Scientist: An arginine on a helix of the target, a GIY-YIG nuclease family protein, faces aspartates and aromatic rings on our nanobody. Both chains are numbered sequentially.

The target is: MAFYLVRARPRRELVAELSHRLEQGEFHQLRPFGHALTHSLQEARWDSAAREAVWEEEDYCTPPLAQERAAVLDRYFENLRVERVREGEGWQQIASLPSLWEPATNPDGEGARP

The starting nanobody is: DVQLVESGGGLVQPGGSLRLSCAYSGSISSDNPMDWYRQAPGKERELVAGIEPSARTYADSTNYADSVKGRFTISRDSAKNTVYLQMNSLKPEDTAVYYCNADLWIRNAVRFYWGQGTQVTVSS

The predicted pose of the binder on its target:
Amino acid sequence: MAFYLVRARPRRELVAELSHRLEQGEFHQLRPFGHALTHSLQEARWDSAAREAVWEEEDYCTPPLAQERAAVLDRYFENLRVERVREGEGWQQIASLPSLWEPATNPDGEGARP
Amino acid sequence: DVQLVESGGGLVQPGGSLRLSCAYSGSISSDNPMDWYRQAPGKERELVAGIEPSARTYADSTNYADSVKGRFTISRDSAKNTVYLQMNSLKPEDTAVYYCNADLWIRNAVRFYWGQGTQVTVSS
Repeated sequence: MAFYLVRARPRRELVAELSHRLEQGEFHQLRPFGHALTHSLQEARWDSAAREAVWEEEDYCTPPLAQERAAVLDRYFENLRVERVREGEGWQQIASLPSLWEPATNPDGEGARP
Repeated sequence: DVQLVESGGGLVQPGGSLRLSCAYSGSISSDNPMDWYRQAPGKERELVAGIEPSARTYADSTNYADSVKGRFTISRDSAKNTVYLQMNSLKPEDTAVYYCNADLWIRNAVRFYWGQGTQVTVSS
């Protein structure tokens, strides 16, 4: 089992579709990687200088991420690149980056009307 | 509310020129990266040109798809809240709906906003 820091350019016209499918849990049924992929994509970050999505992915196949690409990632992303990391090291490298996603349930207007 | 409104599309002969405009409003400013995309019938959207601020030069940085380099120019007029795409030496393969897109950072997250699109048709 290996971990990768993944960088890819999102296909902007499909970002809303991907967000919706993640919220519906549609990838959980994809064995064995579906739960790991869902977690990684939900926690994906945005590198504004490179204008790329970035996340750490747990790998379940050979070559790395082959099943994840075929089932999900190649539809939603371009120019996907990976760098092997130890578990958690990728998340540490990108911890300061903003989220790819808007927080789903946070009350953004706290301090507004009663 | 964010709004992006494209205009300036139309029918033009090969070799002709058009200038597209993208008027933006709401939380979008000259600090936000903006791009032009296009989508031909039956094809996926593709990036055409981008413009983003550069702190290093105090001027916008631009980039272009290889297929349009030297023919298309992206620019921004911050006083008018408008991004332009000047398209010269138009070819039939430039026929597409052209969309502007903006990156907006809100509460430590990114959102992507699209305009409605404007049709460009290049034919004799």

Colleague: That arginine is R12. Every structure and binding effect here is computed, not measured.

Scientist: The first step pairs binder substitutions D31→S and R111→H. D31 in CDR1 has no steady contact; R111 in CDR3 salt-bridges target E102. Is predicted binding impaired?

Colleague: Yes, impaired. No reliable pose emerges, and this step cannot separate the substitutions.

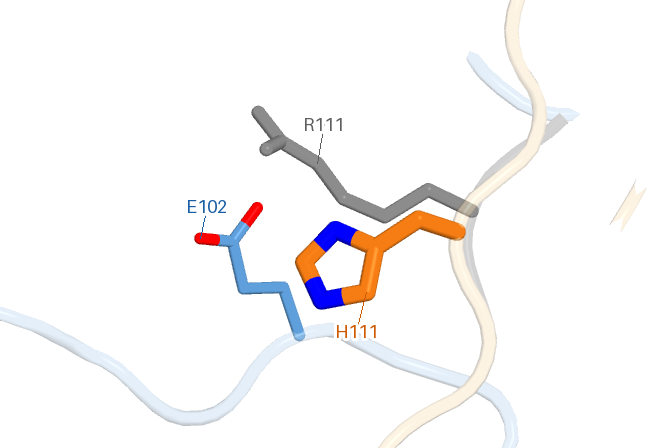
R111→H beside E102, with the old side chain gray, the new one orange and the target blue. These views use one predicted model apiece and draw its polar contacts as dashes; the text counts only contacts that most of the models share.

Scientist: In CDR3, R107 grazes target P103, and F112 rests against target R12, V15 and W46. How does R107→L with F112→W compare?

Colleague: It is predicted to bind more weakly, with an uncertain pose. Tryptophan may be too bulky, though R107→L could contribute.

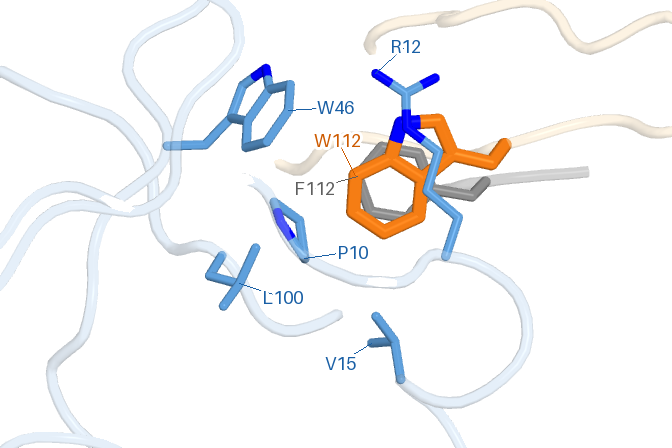
F112→W among target R12, V15 and W46.

Scientist: What does F112→L alone, in that same pocket, do to predicted affinity?

Colleague: It falls, and the placement is unclear. Leucine probably cannot match the ring's broad, flat surface.

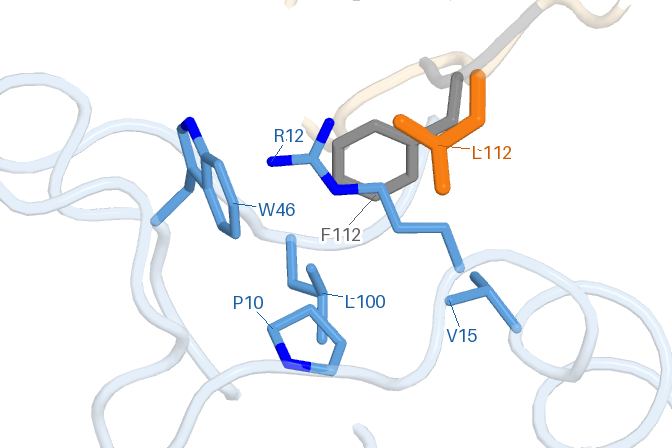
F112→L overlaid on the earlier pose, near target R12, V15 and W46.

Scientist: Does R111→F, replacing the partner of target E102, impair modelled binding?

Colleague: It does, leaving no dependable pose. A nonpolar ring presumably offers the carboxylate little.

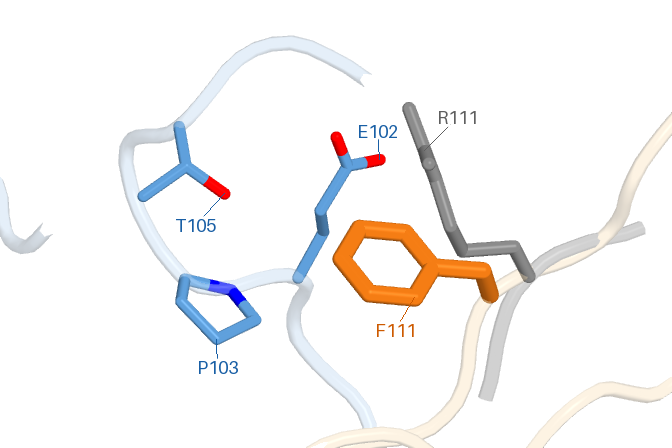
R111→F near target E102, P103 and T105.

Scientist: And R111→H by itself, opposite the same glutamate?

Colleague: It is predicted to bind more tightly and becomes the current lead. Histidine lies against E102 without the salt bridge, while binder W114 leaves target E13. A polar partner may suffice. This implicates D31→S in the first step, for reasons the contacts don't reveal.

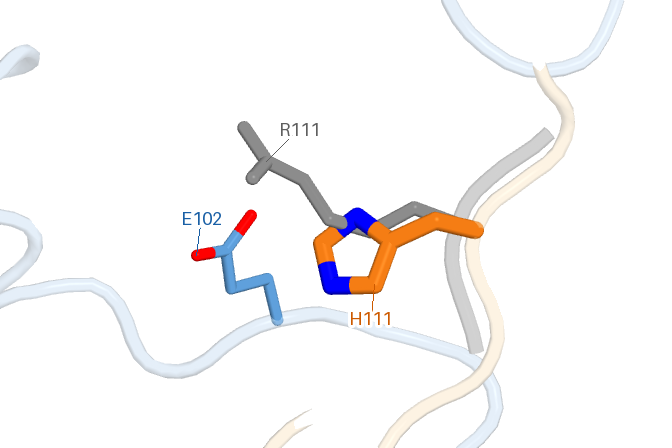
R111→H beside target E102.

Scientist: Now E52→K, D103→E and V110→L. E52 in CDR2 brushes target R51. In CDR3, D103 salt-bridges target R12 and R51, while V110 touches target W46 and L100 and pairs backbones with S99. What happens to predicted affinity?

Colleague: It falls sharply, with no credible pose. Lysine might repel R51, or a longer side chain might crowd the interface; none is isolated.

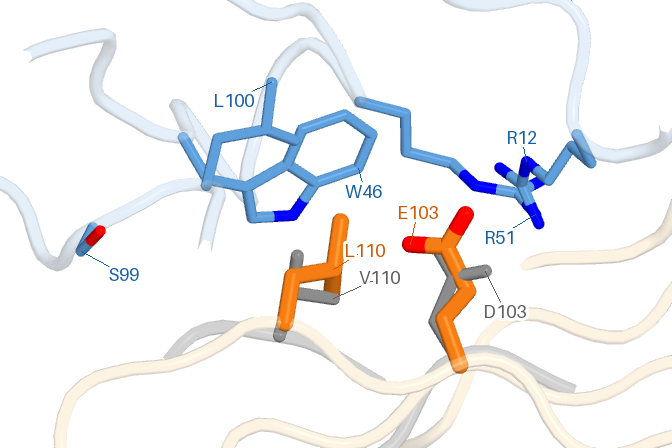
V110→L and D103→E overlaid on the earlier pose, near target R12, W46, R51 and L100.

Scientist: W105 in CDR3 leans on target P98. Is predicted binding impaired by W105→F?

Colleague: Not at all; it's enhanced, and this is now the current lead. Phenylalanine keeps P98 and also reaches target W46, perhaps because a smaller side chain settles in more easily.

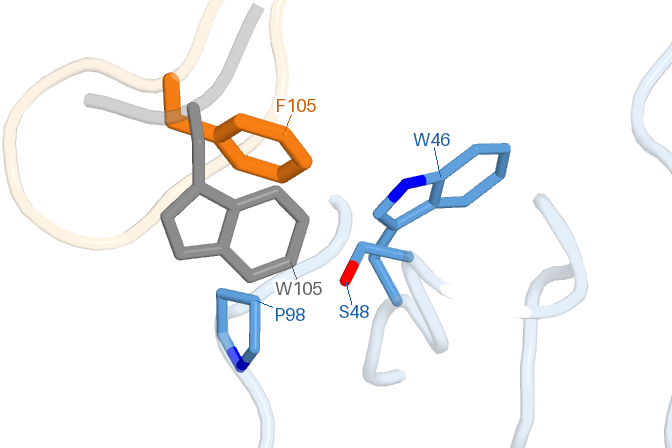
W105→F near target W46, S48 and P98.

Scientist: How does D103→N with I106→Q compare? D103 bridges the target arginines, while I106 in CDR3 has no lasting contact.

Colleague: It is expected to bind far more weakly, and its pose is unresolved. Losing the negative charge is a plausible cause, though I106→Q is untested alone.

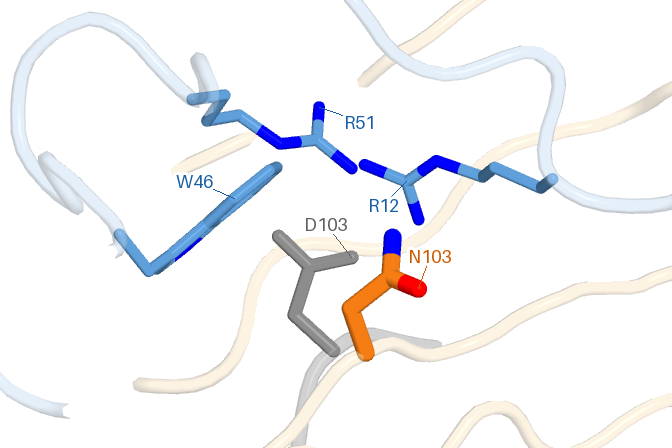
D103→N overlaid on the earlier pose, near target R12, W46 and R51.

Scientist: Take N101→G, R107→S and V110→T in CDR3. N101 hydrogen-bonds to target R12, R107 now to target N106, and V110 sits against target W46 and L100. How does predicted affinity change?

Colleague: It drops steeply, without a trustworthy pose. Lost hydrogen bonds or a hydroxyl in a greasy spot could each be responsible.

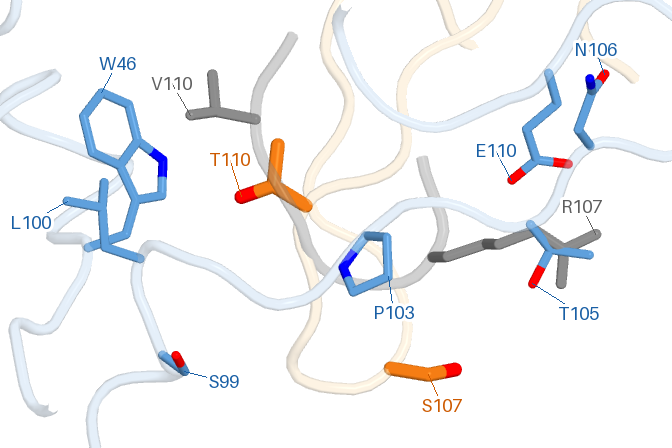
V110→T and R107→S near target W46, L100 and N106.

Scientist: E52 only skims target R51. Does E52→Q impair predicted binding?

Colleague: No, it's about preserved, and the current lead stays. Glutamine hydrogen-bonds to R51 and the pose shifts, so the glutamate's charge seems dispensable.

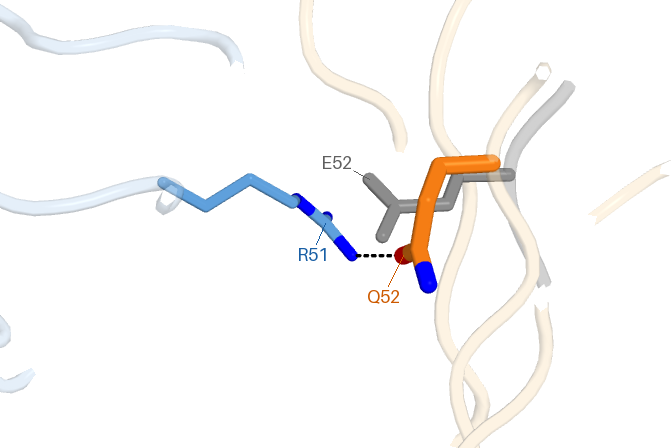
E52→Q beside target R51.

Scientist: How does D103→W, replacing the acid between target R12 and R51, compare?

Colleague: It binds far more weakly in the prediction, with no settled pose. Tryptophan adds bulk and removes charge where the arginines probably need an acid.

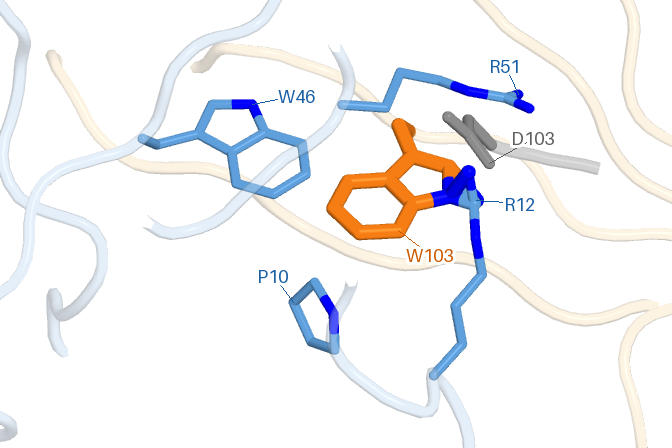
D103→W among target R12, W46 and R51.

Scientist: D35 in CDR1 also salt-bridges those arginines. What does D35→P do to predicted affinity?

Colleague: It falls. Proline hardly reaches R12, and binder E44 loses its salt bridge to target R11. New contacts, including binder E52 with target R9, apparently don't compensate.

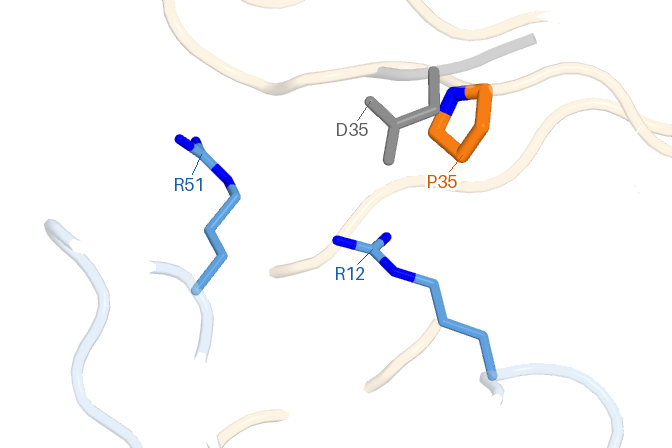
D35→P near target R12 and R51.

Scientist: Is modelled binding impaired by R107→T with N108→V? R107 bonds to target N106; N108 in CDR3 touches target P98 and pairs backbones with S99.

Colleague: Yes, severely, and the pose is in doubt. These branched side chains might distort the loop's backbone pairing, but either could be responsible.

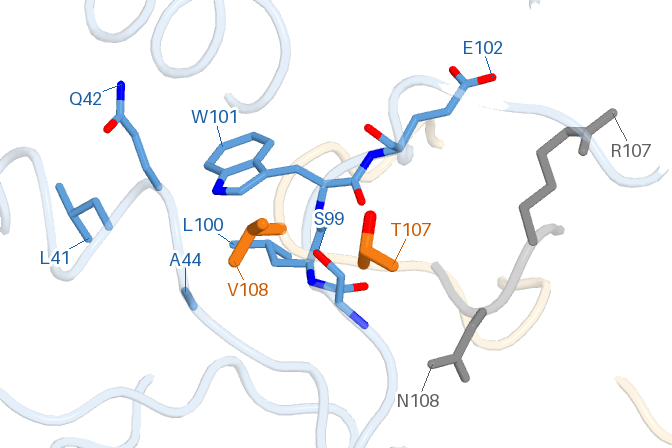
R107→T and N108→V overlaid on the earlier pose, near target S99, L100 and E102.

Scientist: F112 currently nestles among target P10, R12, V15 and W46. How does F112→Y compare?

Colleague: It is predicted to bind far more weakly, with no convincing pose. The pocket may lack room or a partner for the hydroxyl.

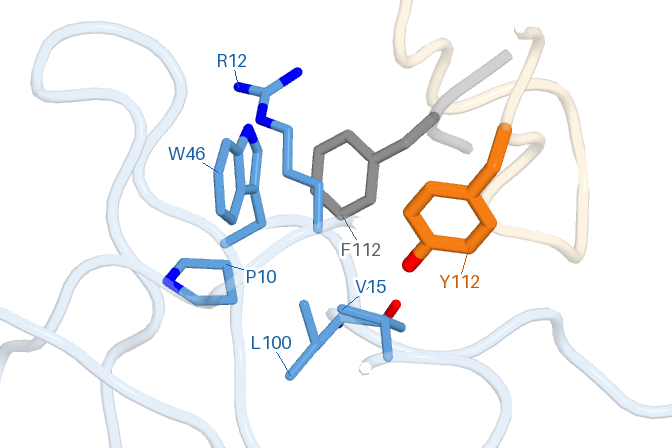
F112→Y overlaid on the earlier pose, near target P10, R12, V15 and W46.

Scientist: What about predicted affinity after E52→D with I106→T? E52 grazes target R51, and I106 has no steady partner.

Colleague: It falls a long way. Aspartate just brushes target A49 and R51, and threonine finds no partner. The pose shifts and binder N108 leaves target P98, but the contacts don't show which substitution is responsible.

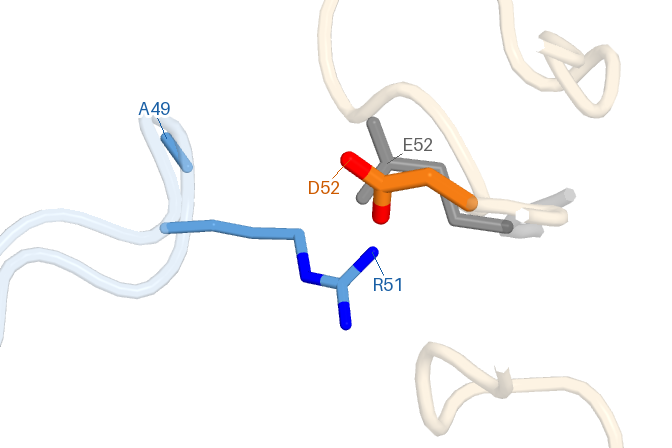
E52→D near target A49 and R51.

Scientist: Consider I28→V in CDR1, Y58→G in CDR2 and F105→I. Only F105 has steady contacts, with target W46 and P98. Is predicted binding impaired?

Colleague: No, it's enhanced, and this becomes the current lead. Isoleucine keeps only P98, and V28 and G58 make no steady contact. Binder D103 now presses against target R12, while F112 loses target P10. The fit may adjust subtly, but no single substitution earns the credit.

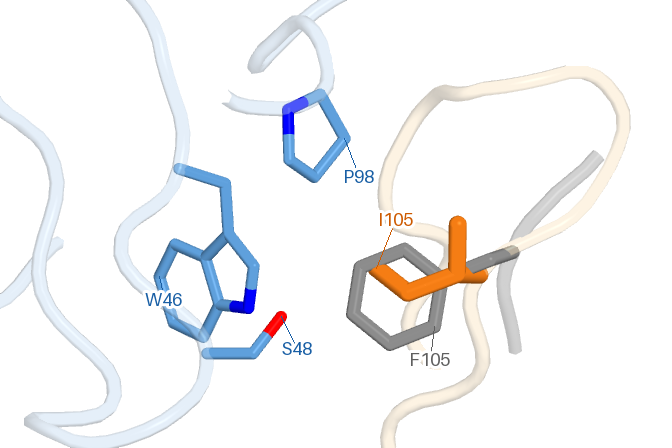
F105→I near target W46, S48 and P98.

Scientist: How does E52→Q with D103→E compare? E52 still brushes target R51, and D103 bridges R12 and R51.

Colleague: It is predicted to bind more tightly and takes over as the current lead. Q52 lies against R51 and hydrogen-bonds to it. E103 keeps the salt bridges and adds packing and a hydrogen bond with target W46. Its longer reach may help, though D103→E is never tried alone and also appears in an earlier, much weaker combination.

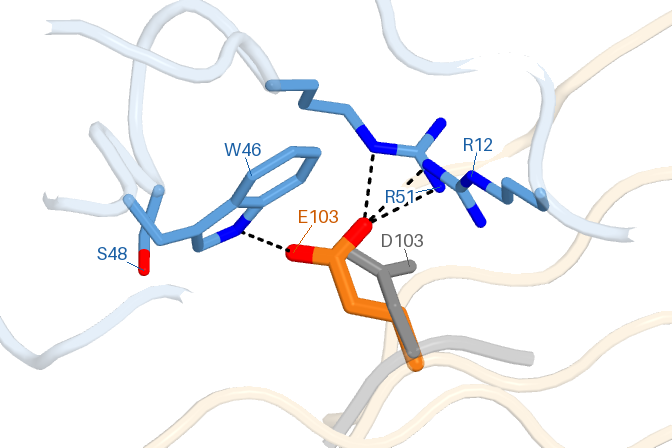
D103→E among target R12, W46, S48 and R51.

Scientist: Which design is best overall?

Colleague: That last one, carrying I28→V, E52→Q, Y58→G, D103→E, W105→I and R111→H. Its modelled interface is confident, and its predicted binding is far better than at the start.

Its sequence is: DVQLVESGGGLVQPGGSLRLSCAYSGSVSSDNPMDWYRQAPGKERELVAGIQPSARTGADSTNYADSVKGRFTISRDSAKNTVYLQMNSLKPEDTAVYYCNAELIIRNAVHFYWGQGTQVTVSS

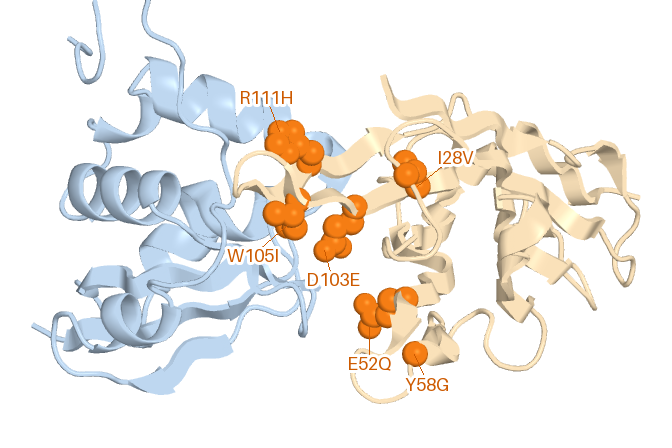
The final complex, with the target pale blue, the binder pale orange and changed side chains as orange spheres.

Scientist: So what does this target want from a binder?

Colleague: The predictions favor acids at binder positions 35 and 103 facing target R12 and R51, supported by N101 and Q52. They favor phenylalanine at 112 against target R12, V15 and W46, and a hydrophobic residue smaller than tryptophan at 105 against target P98. Histidine at 111 suits target E102. Binder N108 and V110 pair backbones with target S99 and seem worth keeping, though they only change in combinations. The predictions disfavor removing either acid, phenylalanine at 111, and leucine or tyrosine at 112.